The starting design is a 72-residue minibinder that lays its first strand along a strand of its target, a bacterial DUF4258 domain-containing protein, and rests a helix against the adjoining target loop.

Target sequence: MSRSDRMITTTEIETVVMTGELIESYPEDVRGQSCLMLGFGENSRPIHVVCAPKDEYLAIITAYLPDPSKWSSNFRRRR

Starting binder sequence: SSLFSGYSLVFLTYDEEGNFKGIIALGPAASPERALRVVKLALKDYGPYLSEEEKAEARRYIRELEEEIAAQ

Folding the sequences together gives this model.
């Protein structure tokens, strides 16, 4: 039960990349330029998505709930 | 306004506990032809970084899309 509460859905990821905020850029990613997006999912939980825009598609590389010990209270800046 | 509105979304990896795994086109893919195109591009771009299982999943999805297009 508690594990399913933590899984990030594809709908949440779509919302983050479509309406979220770009908070970091990684132009030197070896697999090509990527960025970190912030948005909010179910129950207003913060979600970070790492994605890489290509000419014809957006690659979703990873998604996670940001660790509050490593991120500011609004999850936009690293501590 | 959205930074990535209109993009076909291609998921590279995630677990099987209700999340997709591999290279799958989602979001505003307008057609199976568009999905097929972007999944093939992603497999080319990211194939060197994928496990054999992930590549096999992507190739299976490609075959499913090809069959769907052929059935039209």
């Amino acid at each position: 039960m508690s594990r399913s509460d933590r899984m990030i859905t594809t709908t949440e990821i779509e919302t983050v990349v479509m309406t979220g905020e770009l908070i970091e850029s990684y132009p030197e990613d070896v697999r090509g330029q990527s960025c970190l997006m912030l948005g909010f999912g179910e129950n207003s939980r913060p979600i970070h998505v790492v994605c890489a825009p290509k000419d014809e598609y957006l690659a979703i590389i990873t998604a996670y709930l940001p660790d509050p010990s490593k991120w500011s209270s609004n999850f936009r800046r690293r501590r | 306004s959205s930074l990535f509105s209109g993009y076909s979304l291609v998921f590279l990896t995630y677990d099987e506990e209700g999340n997709f795994k591999g290279i799958i086109a989602l979001g505003p893919a307008a057609s199976p032809e568009r999905a097929l195109r972007v999944v093939k591009l992603a497999l080319k771009d990211y194939g060197p970084y994928l496990s054999e299982e992930e590549k096999a999943e992507a190739r299976r999805y490609i075959r499913e899309l090809e069959e769907e297009i052929a059935a039209q």

All structures and effects on binding described here are computed predictions, not measurements.

The backbone of binder residues Ser8, Val10 and Leu12 hydrogen-bonds to that of target Leu58 and Ile60. Beside this pairing, binder Phe4 lies in a hydrophobic patch, while Leu9 and Phe11 lean on a target helix. The binder helix surrounds target Tyr57 with Val38, Leu41, Ala42, Asp45 and Tyr46, and its Arg34 and Arg37 form salt bridges with target Glu56. Each variant is made from, and compared with, the best design so far, called the baseline. Residues belong to the binder unless marked as the target's.

For Asp45Glu, the prediction is that binding deteriorates. Aspartate at this helix position hydrogen-bonds to target Tyr57. Glutamate keeps that bond and adds a salt bridge to target Lys54, but Leu41 loses contact with the tyrosine. The extra methylene may disturb the fit around the ring by more than the ion pair repays.

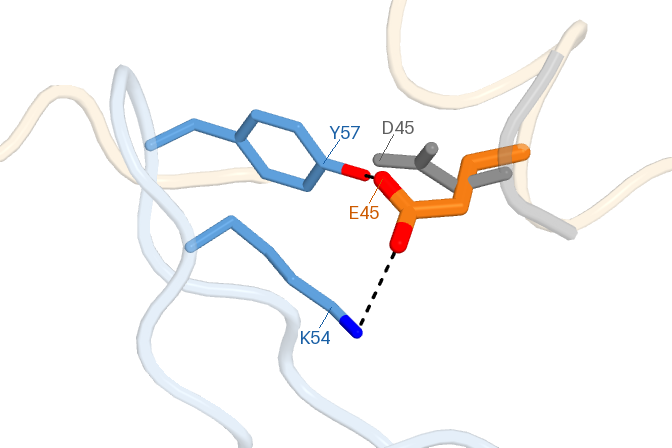
Asp45Glu beside target Lys54 and Tyr57, with the old side chain in gray, the new one in orange and target residues in blue. Throughout, dashed lines are the polar contacts of just the one model drawn; the text counts only contacts that most of the models share.

Given Gly27Arg, the variant is expected to roughly equal the baseline in binding. The loop glycine has no lasting contact, whereas arginine pairs with target Glu14. Meanwhile Leu12 slips off target Ile61. A surface salt bridge competes with water and may yield little, and the substitution is not kept.

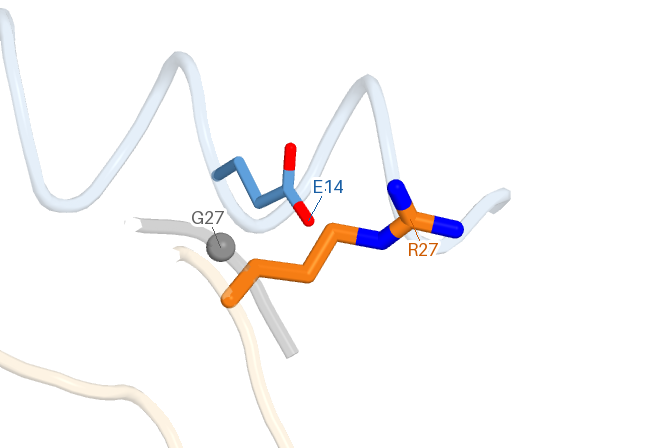
Gly27Arg with target Glu14.

Once Leu12Val/Arg34Gly/Arg37His is in the sequence, predicted affinity is lower. The salt bridges to target Glu56 give way to a histidine hydrogen bond, the binder shifts, and positions 8 and 12 lose their backbone pairing. Both helix and strand are altered, so the cost cannot be assigned to one substitution.

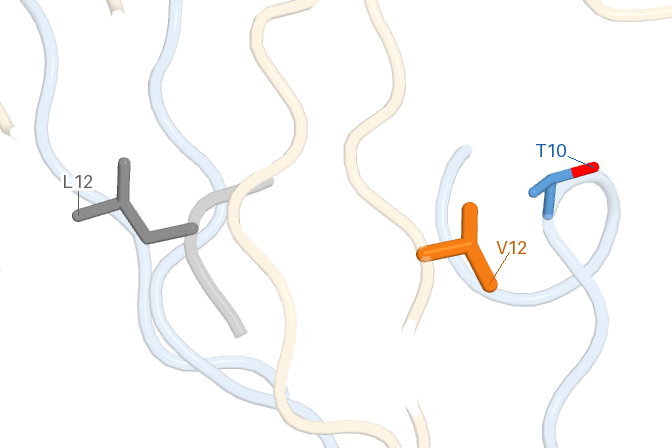
Leu12Val near target Thr10, with the old binder laid onto the new pose.

With Ala42Arg, modelled binding deteriorates sharply. Alanine sits directly against target Tyr57, and the arginine variant has no reliable placement on the target. A space suited to a methyl group probably cannot take a long, charged side chain.

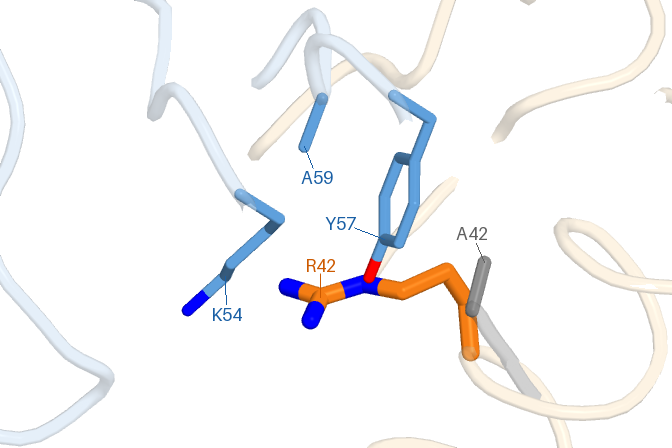
Ala42Arg laid onto the earlier pose, with target Lys54, Tyr57 and Ala59.

The Thr13Phe variant is expected to bind about as well as the baseline. Although position 13 belongs to the pairing strand, neither residue steadily touches the target, so the added ring apparently buys nothing. Threonine stays.

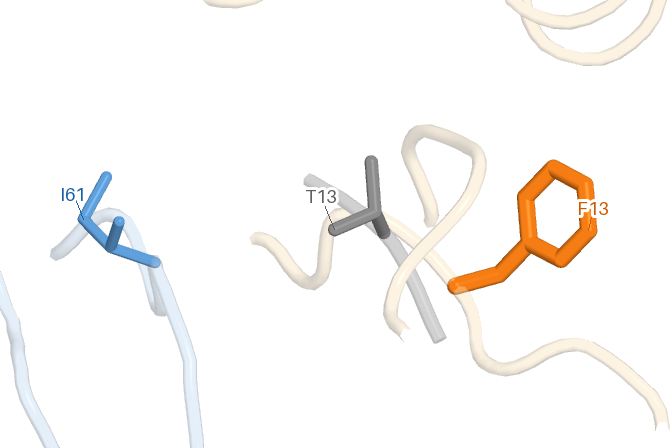
Thr13Phe with target Ile61.

With Phe4Glu/Leu12Arg/Phe20His in place, computed affinity is lower. Phe4 had rested on target Val17, Cys35, Met37, Pro53 and Leu58, and Leu12 on target Ile61. Their replacements hold nothing, and the binder sits differently, while position 20 is out of contact before and after. Charged groups plausibly suit these nonpolar surfaces poorly, since burial strips them of water.

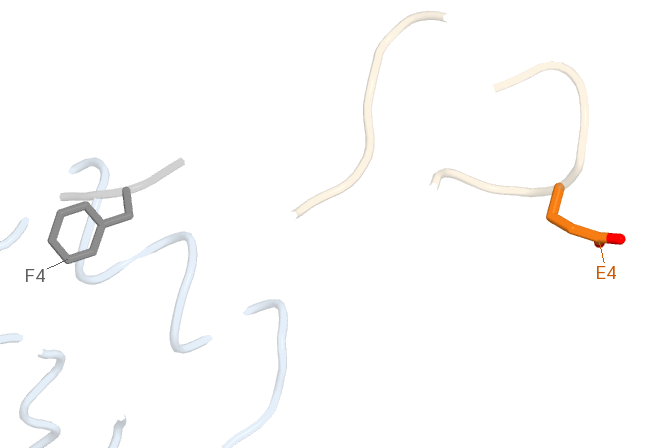
Phe4Glu, with the old binder laid onto the new pose.

The predicted result of Asn19Gln/Leu26Phe/Leu41Phe is much weaker binding. In the baseline, Leu26 touches target Thr10, Leu41 lies on target Glu56 and Tyr57, and Asn19 has no partner. No dependable complex emerges for the variant. Crowding by either new ring is possible, but there are no contacts to confirm it.

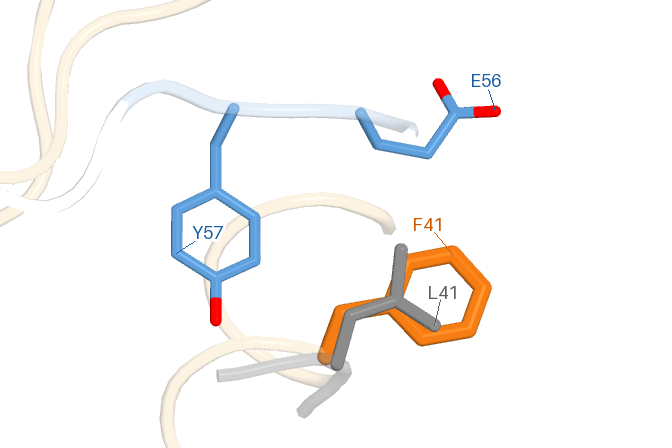
Leu41Phe with target Glu56 and Tyr57.

Given Ser2Asn/Leu3Ile/Phe11Leu, the variant is expected to surpass the baseline. Phe11 had reached target Thr10, Ile13 and Ile60, and leucine keeps only the last. In the N-terminal loop, Asn2 grazes target Met18 and Thr19, Ile3 has a lighter touch on target Leu22, and Phe4 leaves target Val17. These thinner contacts do not explain the gain, though a smaller residue at 11 may let the strand seat more easily. All three substitutions pass into the new baseline.

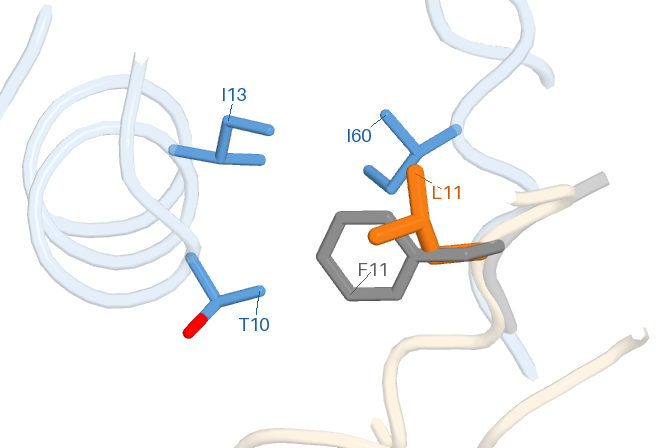
Phe11Leu with target Thr10, Ile13 and Ile60.

Once Asp45Lys is introduced, predicted affinity is far lower. The carboxylate that bonded to target Tyr57 is gone, and the binder cannot be placed with confidence. Lysine may be repelled by target Lys54. Since glutamate also fares worse than aspartate, length probably matters here as well as charge.

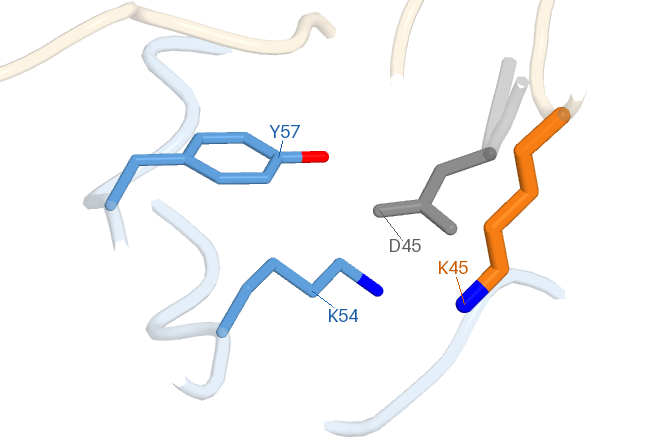
Asp45Lys laid onto the earlier pose, with target Lys54 and Tyr57.

For Val10Leu/Pro28Ile/Leu41Ile, computed binding deteriorates greatly. Val10 had touched target Tyr57 and paired with target Leu58 and Ile60. In a different binding arrangement, Leu10 meets target Thr10 and Glu14 instead. Ile41 only brushes target Glu56 and Tyr57, and position 28 loses its faint contact with target Met18. The loss of a strand-favoring, β-branched valine may contribute, but is not tested alone.

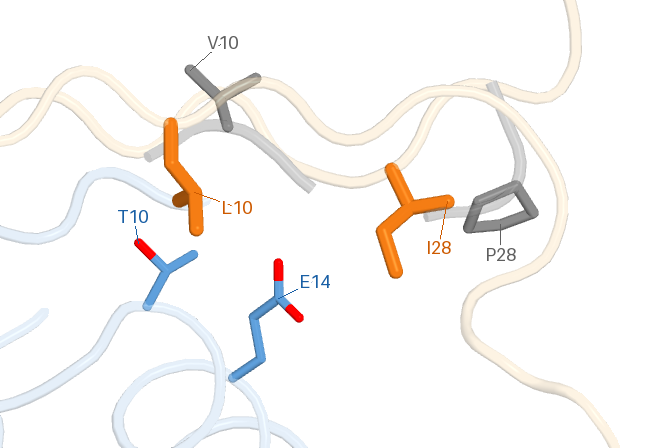
Val10Leu and Pro28Ile with target Thr10 and Glu14, the old binder laid onto the new pose.

The Phe4Trp/Leu9Val/Leu12Gln variant is expected to fall short of the baseline. Trp4 abandons the hydrophobic patch, and Val9 keeps none of leucine's contacts with target Glu14, Val17, Met18 and Leu58. The binder reorients, and position 12 trades a light touch on target Ile60 for a hydrogen bond to target Thr10. Positions 4 and 9 remain nonpolar, which hints that shape counts too.

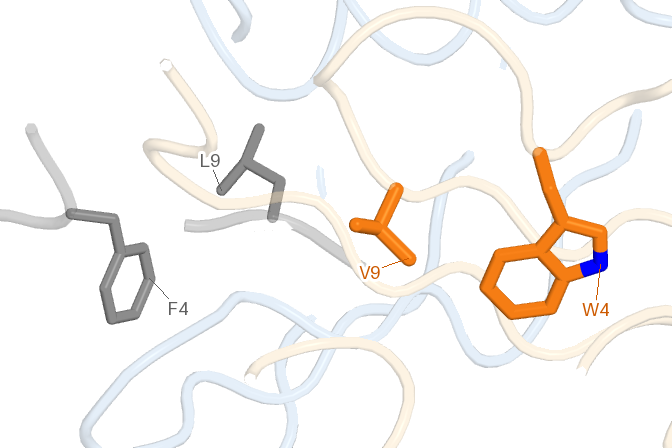
Phe4Trp and Leu9Val, with the old binder laid onto the new pose.

With Leu11Phe in the sequence, modelled affinity is far lower. The restored phenylalanine fails to keep leucine's contact with target Ile60. Phe4 also leaves target Cys35, although Tyr7 gains a hydrogen bond to the backbone of target Lys54. This reversal isolates position 11 and shows that leucine matters alongside Asn2 and Ile3. The ring did make contact in the starting design, so its fit seems to depend on context.

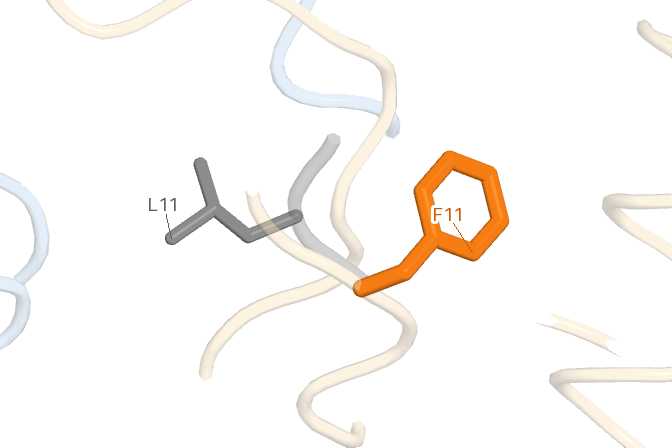
Leu11Phe, with the old binder laid onto the new pose.

The prediction for Ser8Val/Val10Ala/Leu41Ala is a large loss of binding. The binder shifts and positions 8 and 10 lose their backbone pairing. Ala10 merely skims target Ile60, as Ala41 does target Tyr57. Backbone hydrogen bonds presumably need well-fitted side chains to hold them in register.

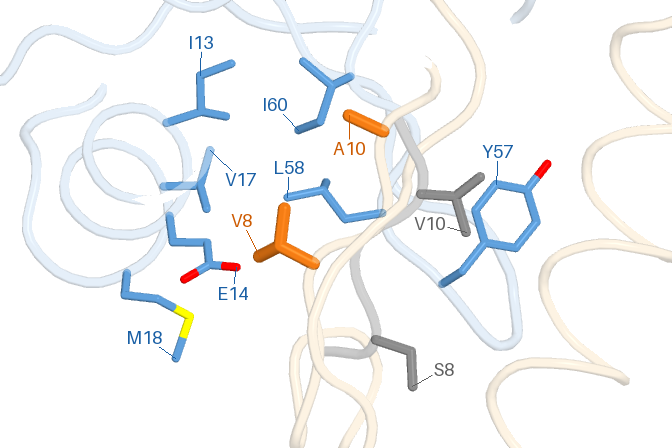
Val10Ala and Ser8Val with target residues including Tyr57, Leu58 and Ile60.

Given Ser1His/Val10Trp/Pro28His, the variant is expected to fall far short of the baseline. Neither histidine retains its predecessor's glancing contacts, and Trp10 leaves the strand pairing for target Thr10. In the shifted complex, Tyr14 and Phe20 find target Met7 and Thr62, but Leu9, Leu11 and Leu26 part from target Leu58, Ile60 and Thr10, respectively. The indole may simply be too large for valine's place.

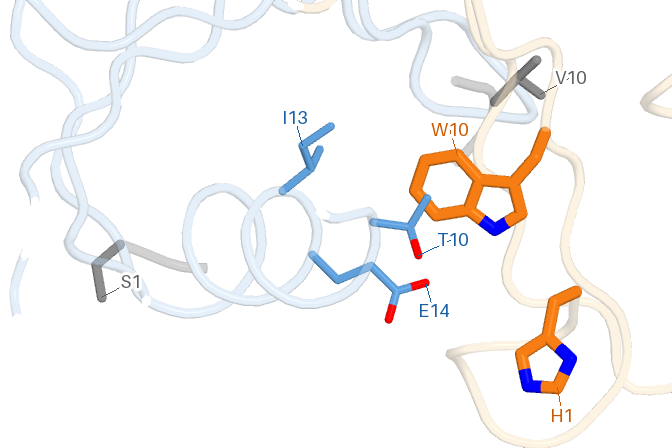
Val10Trp and Ser1His with target Thr10, Ile13 and Glu14, the old binder laid onto the new pose.

Once Leu9Met/Leu41Ile/Asp45Arg is present, computed affinity is much lower. These substitutions alter a leucine facing the target helix and neighbors of target Tyr57, and no trustworthy bound arrangement remains. The resemblance to Asp45Lys makes positive charge at 45 a suspect, without clearing the other changes.

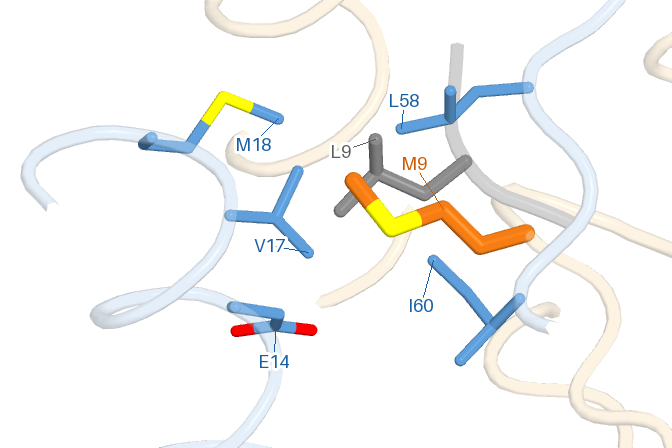
Leu9Met with target Glu14, Val17, Met18, Leu58 and Ile60.

For Leu9Val/Val38His/Tyr49Phe, predicted binding deteriorates steeply. Val9 touches target Ile60 in place of leucine's broad footprint, and Leu11 loses that residue. His38 stays on target Tyr57 and bonds to the backbone of target Glu56, while Arg34 loses its hold on that glutamate. Phe49 preserves the contact with target Arg31. New interactions, including those of Tyr14 and Phe20, apparently do not repay the losses.

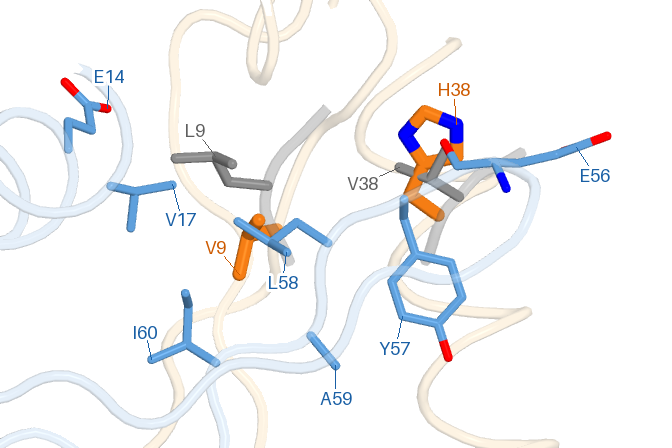
Leu9Val and Val38His with target residues including Val17, Glu56, Tyr57 and Ile60.

Given Thr13Ala, the variant is expected to surpass the baseline. Neither residue has a steady target contact, but Ser8 now rests on target Tyr57 and Glu16 on target Met7. Since phenylalanine here is neutral, the benefit is probably indirect, perhaps a change in how the strand settles. The substitution is kept.

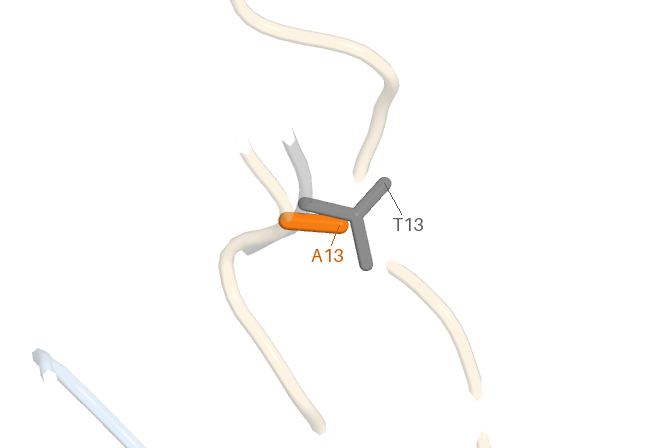
Thr13Ala, with no target residue near enough to appear.

The best design is thus Ser2Asn/Leu3Ile/Phe11Leu/Thr13Ala, which has a confidently modelled interface and is predicted to bind far better than the start.

Final binder sequence: SNIFSGYSLVLLAYDEEGNFKGIIALGPAASPERALRVVKLALKDYGPYLSEEEKAEARRYIRELEEEIAAQ

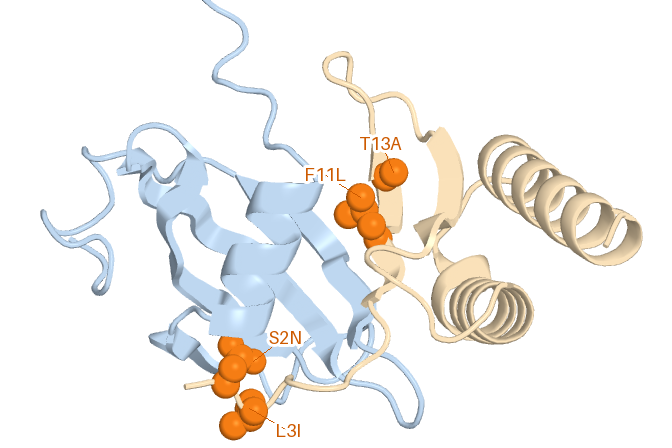
The final complex, with the target in pale blue, the binder in pale orange and side chains that differ from the start as orange spheres.

Against this target, the predictions favor a binder whose positions 8, 10 and 12 pair through the backbone with target Leu58 and Ile60. Closely sized nonpolar side chains support the pairing: Phe4 in the patch around target Met37 and Pro53, Leu9 against the target helix, Val10 beside target Tyr57, and leucine in preference to phenylalanine at 11. Of these, only position 11 is tested alone. Alanine is favored at 13, just outside the interface.

On the binder helix, the predictions favor a snug enclosure for target Tyr57, with a small Ala42 and a short, acidic Asp45 among Val38, Leu41 and Tyr46, and with Arg34 and Arg37 facing target Glu56. They disfavor a long, charged residue at 42 and extra length or positive charge at 45. Less directly, they argue against charge at 4 and 12 and against reshaping 9, 10 or 41. A new salt bridge or hydrogen bond is not expected to help when it comes at the expense of the existing fit.